# Fitting a nanobody to a helical face of a HigA2-like protein

An exposed helix poses an awkward chemical problem: greasy and polar side chains sit side by side, so a binder must cover the former without stranding the latter. On this target, a HigA2-like helix-turn-helix domain-containing protein, the site mixed methionine, leucine and valine with amides, glutamates and a nearby histidine. All structures and binding outcomes here were predicted by computer rather than measured.

Target sequence: MIDTQIRHTTEANGNVFADLGFAPQEAQQLKSASEQLIMNKLVLMNAVSEWIKENHLKQAEAASILGVSRPRISDIVNHKTDKFTLDALVSFVSKTGRSVQVSLV

Starting nanobody: EVQLVESGGGLVQAGGSLRLSCAASGFLSRFDLLGWYRQAPGKQRVVVAGILSDGTIVYANSVKGRFTISRDNAKNTVYLQMNSLKPEDTAVYYCARTYLSIGGISYSWGQGTQVTVSS

Structure prediction before any mutation:
Amino acid sequence: MIDTQIRHTTEANGNVFADLGFAPQEAQQLKSASEQLIMNKLVLMNAVSEWIKENHLKQAEAASILGVSRPRISDIVNHKTDKFTLDALVSFVSKTGRSVQVSLV
Amino acid sequence: EVQLVESGGGLVQAGGSLRLSCAASGFLSRFDLLGWYRQAPGKQRVVVAGILSDGTIVYANSVKGRFTISRDNAKNTVYLQMNSLKPEDTAVYYCARTYLSIGGISYSWGQGTQVTVSS
Repeated sequence: MIDTQIRHTTEANGNVFADLGFAPQEAQQLKSASEQLIMNKLVLMNAVSEWIKENHLKQAEAASILGVSRPRISDIVNHKTDKFTLDALVSFVSKTGRSVQVSLV
Repeated sequence: EVQLVESGGGLVQAGGSLRLSCAASGFLSRFDLLGWYRQAPGKQRVVVAGILSDGTIVYANSVKGRFTISRDNAKNTVYLQMNSLKPEDTAVYYCARTYLSIGGISYSWGQGTQVTVSS
């Protein structure tokens, strides 16, 4: 039986690290660490988003304060985690006046 | 401080469903991400799902389509509806709070609730 849809997905258990040839245990650990990183980015992005909201900032004003372009502000408020490193997000939170150390579990 | 109390675990046959609850007591910031992690015997604790107060949701790929996270902000309660359970879902499930503290990103954990899926 041949699937005629253009998308032939094997993504049900998608693990890019397994596709690169890592052993199953290592591939699962790397995938789990990647998922934890997304969670950590969301917390930082939400802190920036709420700062924008609480201070009634337009995106252009937020961009100026954070030293980024307006599309980057849109990416933050829309939770585009793949657009940012954790270091960048920590820097942004620091610029909002919150004290943050890079001290991840 | 914030305390997290899980409930709803148990023994269920493969294909079955369970609903986990996590009640948070104490102060929750709008910045807090509430979620679920699980730890199978001999394995590391891994992400299952997370939810922000604005309704933004993240799932681990392994549970997407089968599990649903939801949040009742008025009750400070997070739920995990687990459908189509498989033996590999057997684990201790932990409610967790991921938050920004003065020292960086921090985690608060519940005590865990056992979920056992028999074949």

Numbering is sequential along each chain and follows no antibody scheme. Every edit was made to the nanobody, and "the parent sequence" means the best design at that point.

## Trial 1: L100D

The binder's Leu100, in CDR3, rested against target Leu44 and Val100. For the L100D variant, the predicted strength of binding persisted, and the parent sequence stayed. Asp100 formed a salt bridge with target Arg98, which may have offset the lost hydrophobic contact.

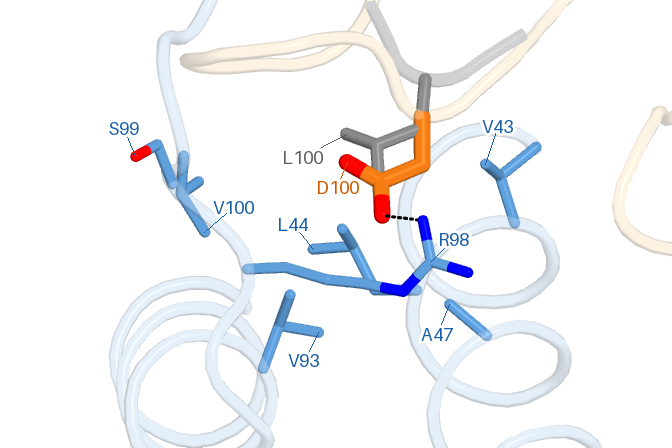
L100D near target Leu44, Arg98 and Val100, with the old side chain gray, the new one orange and target residues blue. Throughout, dashed lines are the polar contacts of just the one model drawn; the description keeps to bonds found in a majority of the models.

## Trial 2: R30S

In CDR1, Arg30 made a salt bridge with target Glu50 and a backbone hydrogen bond to target Asn46. With R30S, the binder was predicted to hold the target just like the parent sequence, so the edit was left behind. Ser30 kept the backbone bond and hydrogen-bonded to Glu50, suggesting that the positive charge was dispensable.

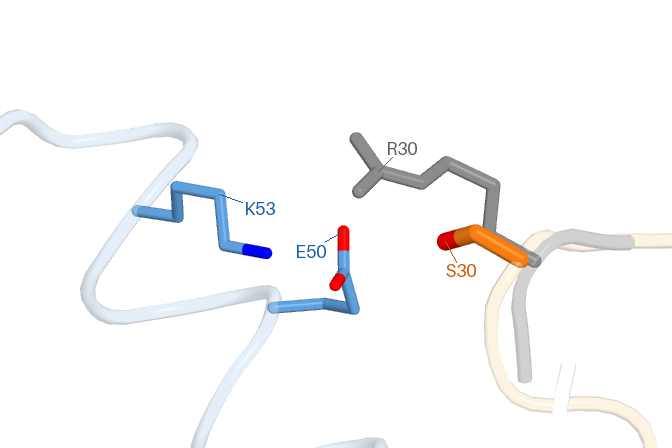
R30S beside target Glu50 and Lys53.

## Trial 3: I105T

Ile105 of CDR3 lay against target Asn40 and Leu44. The I105T variant brought no computed gain or loss and was not kept. The nanobody took a different pose, however, with Thr105 hydrogen-bonding to target Thr10 and touching target Val16. The tie therefore said little about whether threonine suited the original patch.

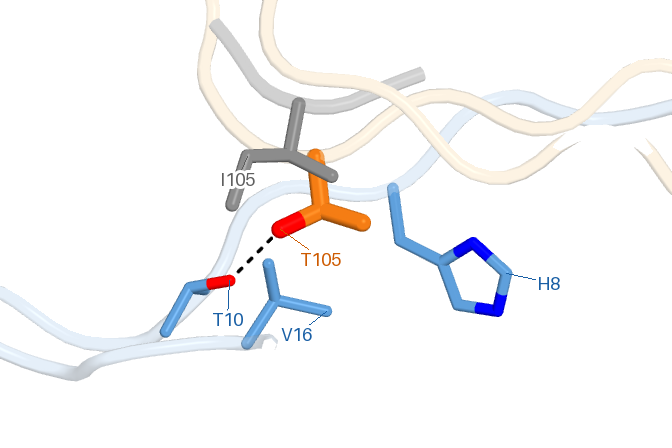
I105T with target His8, Thr10 and Val16, the old binder laid onto the new pose.

## Trial 4: T56D

Thr56 in CDR2 both touched and hydrogen-bonded to target His79. For T56D, predicted binding weakened, and the edit was dropped. The variant could not be placed reliably on the target. Aspartate may have failed to reproduce the fit of threonine's hydroxyl and methyl groups, or added unwelcome charge near the binder's own Asp54.

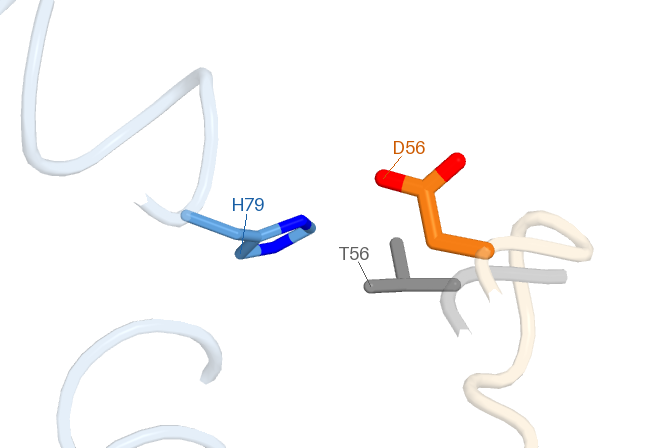
T56D beside target His79.

## Trial 5: F31Y

The ring of CDR1 Phe31 leaned on target Ala47 and Glu50. With F31Y, modelled binding matched that of the parent sequence, which was retained. Tyr31 touched Glu50 but no longer Ala47, and its added hydroxyl apparently found no useful partner.

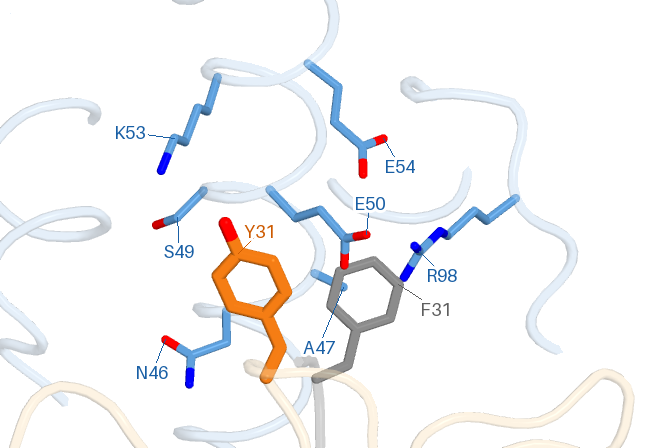
F31Y among target Asn46, Ala47 and Glu50.

## Trial 6: I105L

Here the binder's Ile105, in contact with target Asn40 and Leu44, became its isomer. The I105L variant was a predicted draw and was set aside. Leu105 kept both contacts and also reached target Val43 and Leu86. The patch seemed to accept either aliphatic shape without rewarding the extra reach.

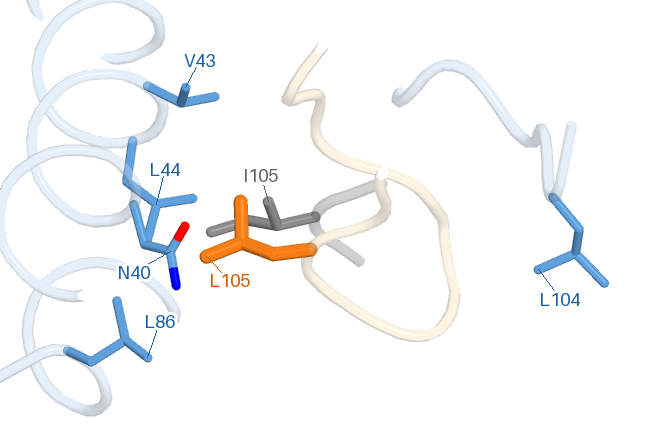
I105L with target Asn40, Val43, Leu44 and Leu86.

## Trial 7: G103I

Gly103 in CDR3 only grazed target Gln101. For G103I, the predicted strength of binding grew, and this variant became the parent sequence.

Ile103 still only grazed Gln101. Elsewhere, binder Phe31 gained a backbone hydrogen bond to target Asn46, while binder Leu33 lost contact with target Leu42. These contacts did not explain the gain, though replacing a flexible glycine might have steadied the loop.

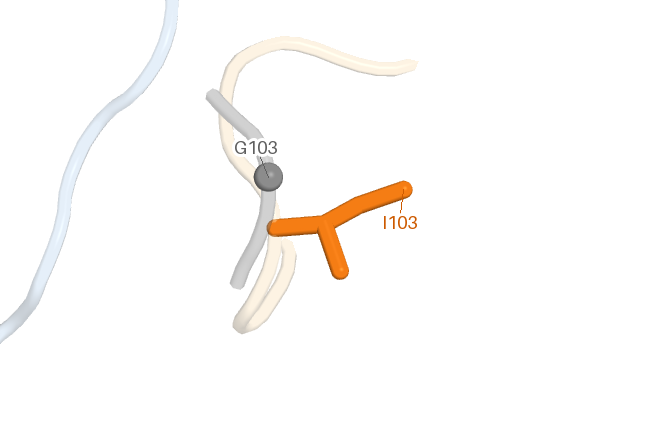
G103I, with no target residue close enough to be drawn.

## Trial 8: G104I

The next CDR3 residue, Gly104, brushed target Ser99, Val100 and Gln101. With G104I, the binder was predicted to hold far more loosely, and the edit was discarded. No dependable pose emerged. Possibly the loop needed backbone angles that favor glycine, or had no room for a branched side chain here.

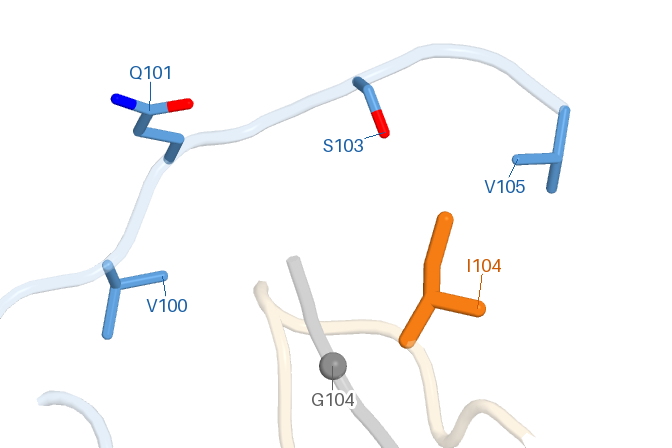
G104I near target Val100, Gln101 and Ser103.

## Trial 9: T98R

The binder's Thr98, at the base of CDR3, sat against target Val43. The T98R variant was one to drop, with far worse computed binding. Its placement was too uncertain to assign contacts. A long, charged arginine probably could not be accommodated where a compact residue had met the hydrophobic middle of the helix.

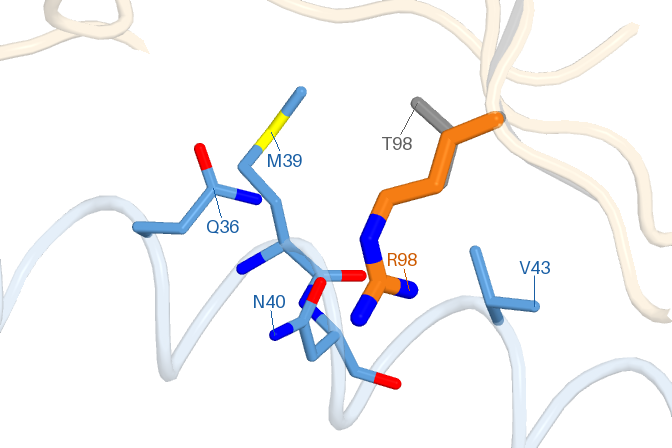
T98R laid onto the earlier design's pose, with target Gln36, Met39, Asn40 and Val43.

## Trial 10: F31S

In the parent sequence, Phe31 now touched target Glu50 and made a backbone hydrogen bond to target Asn46. For F31S, predicted binding strengthened, and the edit was carried forward.

Ser31 nestled against target Asn46 and Ala47. Other contacts returned: the backbone bond from binder Arg30 to target Asn46, binder Leu33 against target Leu42, and the hydrogen bond from binder Asp54 to target His79. Removing the ring, which tyrosine had preserved, may have let the loops seat more comfortably.

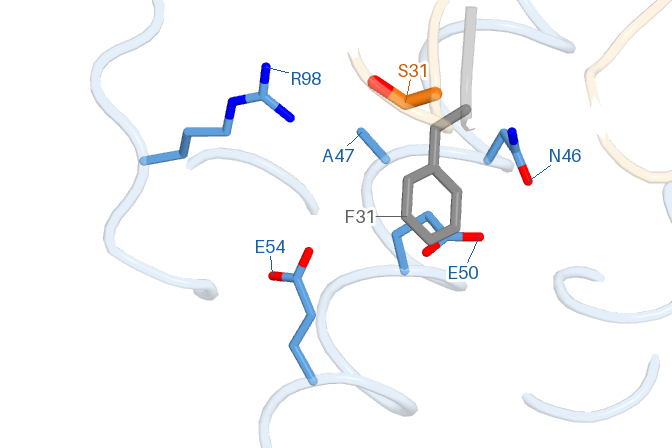
F31S beside target Asn46, Ala47 and Glu50.

## Trial 11: G50A

The binder's Gly50, in CDR2, made only glancing contact with target Met39. With G50A, expected binding was much like that of the parent sequence, which stayed unchanged.

The new methyl group met Met39, binder Ser31 gained a backbone bond to target Asn46, and binder Ile105 reached target Val43. Meanwhile, binder Val47 and Val58 lost touch with target Gln36 and Ile38, respectively. The gains and losses plausibly cancelled.

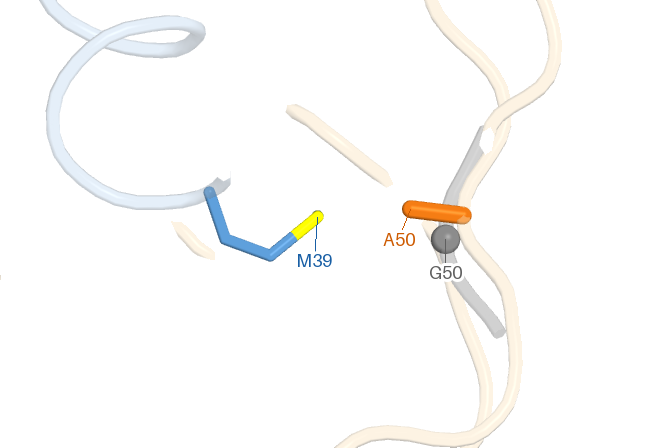
G50A beside target Met39.

## Trial 12: V58F

Val58 of CDR2 contacted target Ile38, Met39 and Leu42. The V58F variant was a keeper, predicted to bind better, and became the parent sequence. Phe58 lay across target Glu35, Ile38 and Met39, and binder Ile105 picked up target Val43. The broad ring likely covered this largely nonpolar stretch more fully than valine had.

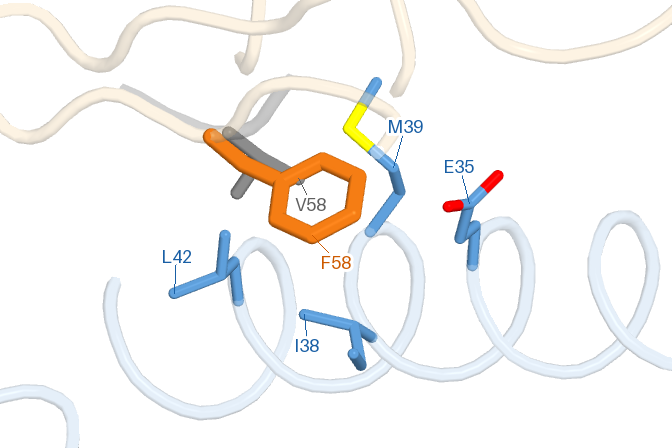
V58F with target Glu35, Ile38, Met39 and Leu42.

## Trial 13: S31F

The binder's Ser31, which touched target Ala47, was changed back to phenylalanine. For S31F, the computed strength of binding shrank, so serine stayed. Phe31 again met target Glu50 and made its backbone bond to target Asn46, but binder Ile105 lost target Val43. This supported the idea that bulk here disturbed seating elsewhere.

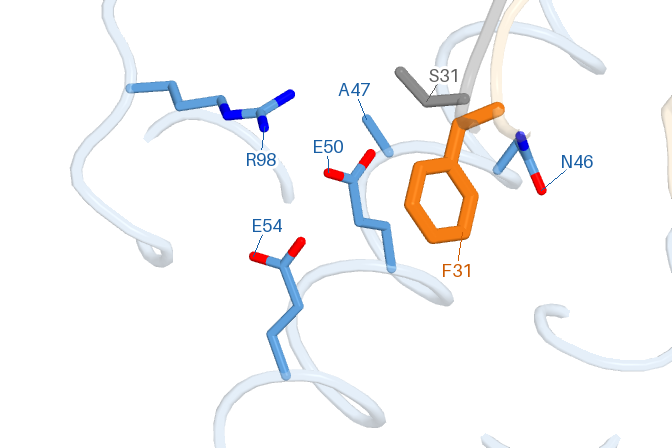
S31F near target Asn46, Ala47 and Glu50.

## Trial 14: S31G, L33V and T98P

In CDR1, Ser31 touched target Ala47, and Leu33 touched target Met39, Leu42 and Val43. In CDR3, Thr98 also met Val43. With S31G, L33V and T98P together, the binder was predicted to hold more tightly, and all three entered the parent sequence.

Gly31 made a backbone hydrogen bond to target Asn46, Val33 contacted target Val43 and Asn46, and Pro98 stayed on Val43. Binder Leu52 gained target Leu42, and binder Ser53 gained backbone and side-chain hydrogen bonds to Asn46. In exchange, binder Arg30 lost its bonds to target Asn46 and Glu50, and binder Tyr37 lost target Met39.

Compact side chains may have let CDR2 approach the helix, but no single edit could be credited.

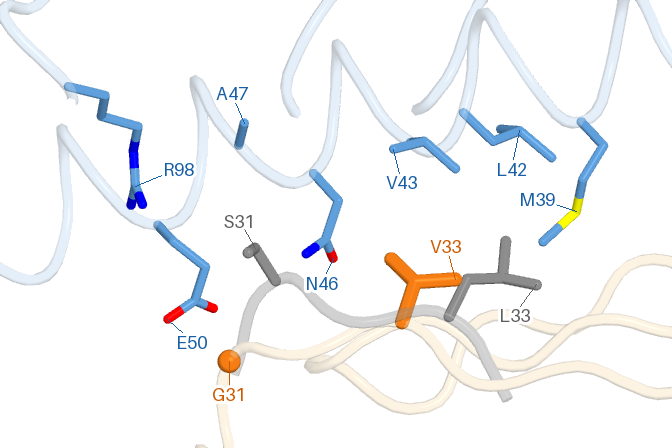
L33V and S31G with target Met39, Leu42, Val43, Asn46 and Ala47.

## Trial 15: S101L

The binder's Ser101, in CDR3, skimmed target Val100 and Gln101. The S101L variant was dropped for worse predicted binding. Leu101 found no consistent partner on the target, so the contacts offered little explanation. Perhaps an exposed hydrophobic side chain unsettled the loop.

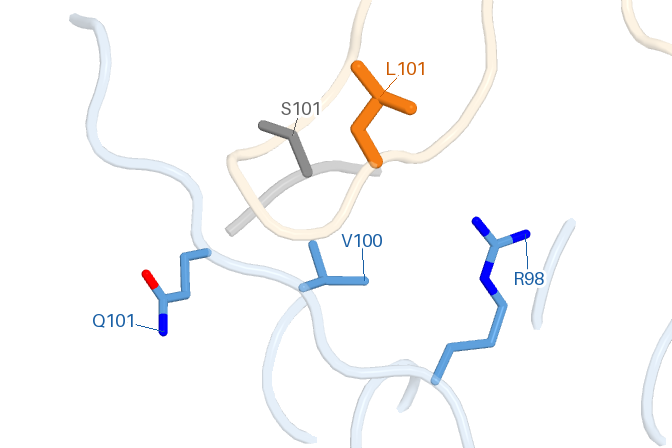
S101L near target Arg98, Val100 and Gln101.

## Trial 16: I105H

By now, binder Ile105 lay against target Asn40, Val43 and Leu44. For I105H, the predicted strength of binding fell sharply, and the edit was rejected.

His105 left that patch and merely grazed target Arg98. Binder Tyr37 lost its hydrogen bond and packing with target Gln36, and binder Leu52 lost target His79. New contacts did not compensate: binder Phe58 met target Met39, while binder Tyr99 touched Gln36 and bonded backbone to backbone with target Ser103. The polar ring probably suited the aliphatic patch poorly, shifting the wider interface.

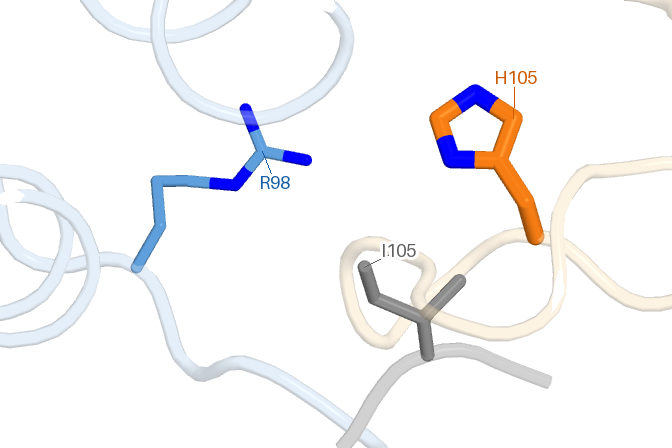
I105H with target Arg98, the old binder laid onto the new pose.

## What this target wants from a binder

The best design came from trial 14 and was predicted to bind far better than the start. Relative to that start, it carried F31G, L33V, V58F, T98P and G103I.

Final nanobody: EVQLVESGGGLVQAGGSLRLSCAASGFLSRGDVLGWYRQAPGKQRVVVAGILSDGTIFYANSVKGRFTISRDNAKNTVYLQMNSLKPEDTAVYYCARPYLSIIGISYSWGQGTQVTVSS

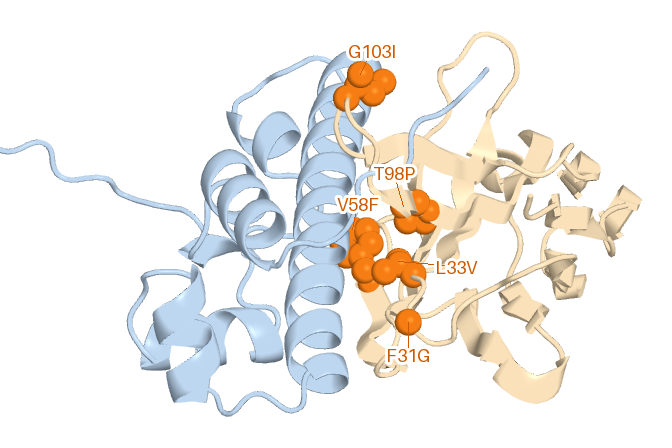
The whole final complex, with the target pale blue, the binder pale orange and side chains that differ from the start as orange spheres.

The predictions favored nonpolar cover along the helix: an aromatic ring at binder position 58 over target Glu35, Ile38 and Leu42, compact residues at binder 33 and 98 against target Val43, and isoleucine or leucine at binder 105 beside target Leu44. Binder position 31 did best when small, and isoleucine beat glycine at 103 for unclear reasons.

Polar contacts surrounded this core. Binder Gly31 and Ser53 bonded to target Asn46, binder Asp54 and Thr56 to target His79, and binder Tyr37 and Tyr107 to target Gln36, although most of these positions were never varied.

On the binder, the predictions argued against an aromatic ring at 31, aspartate at 56 and leucine at 101, and most strongly against arginine at 98, histidine at 105 and isoleucine in place of Gly104.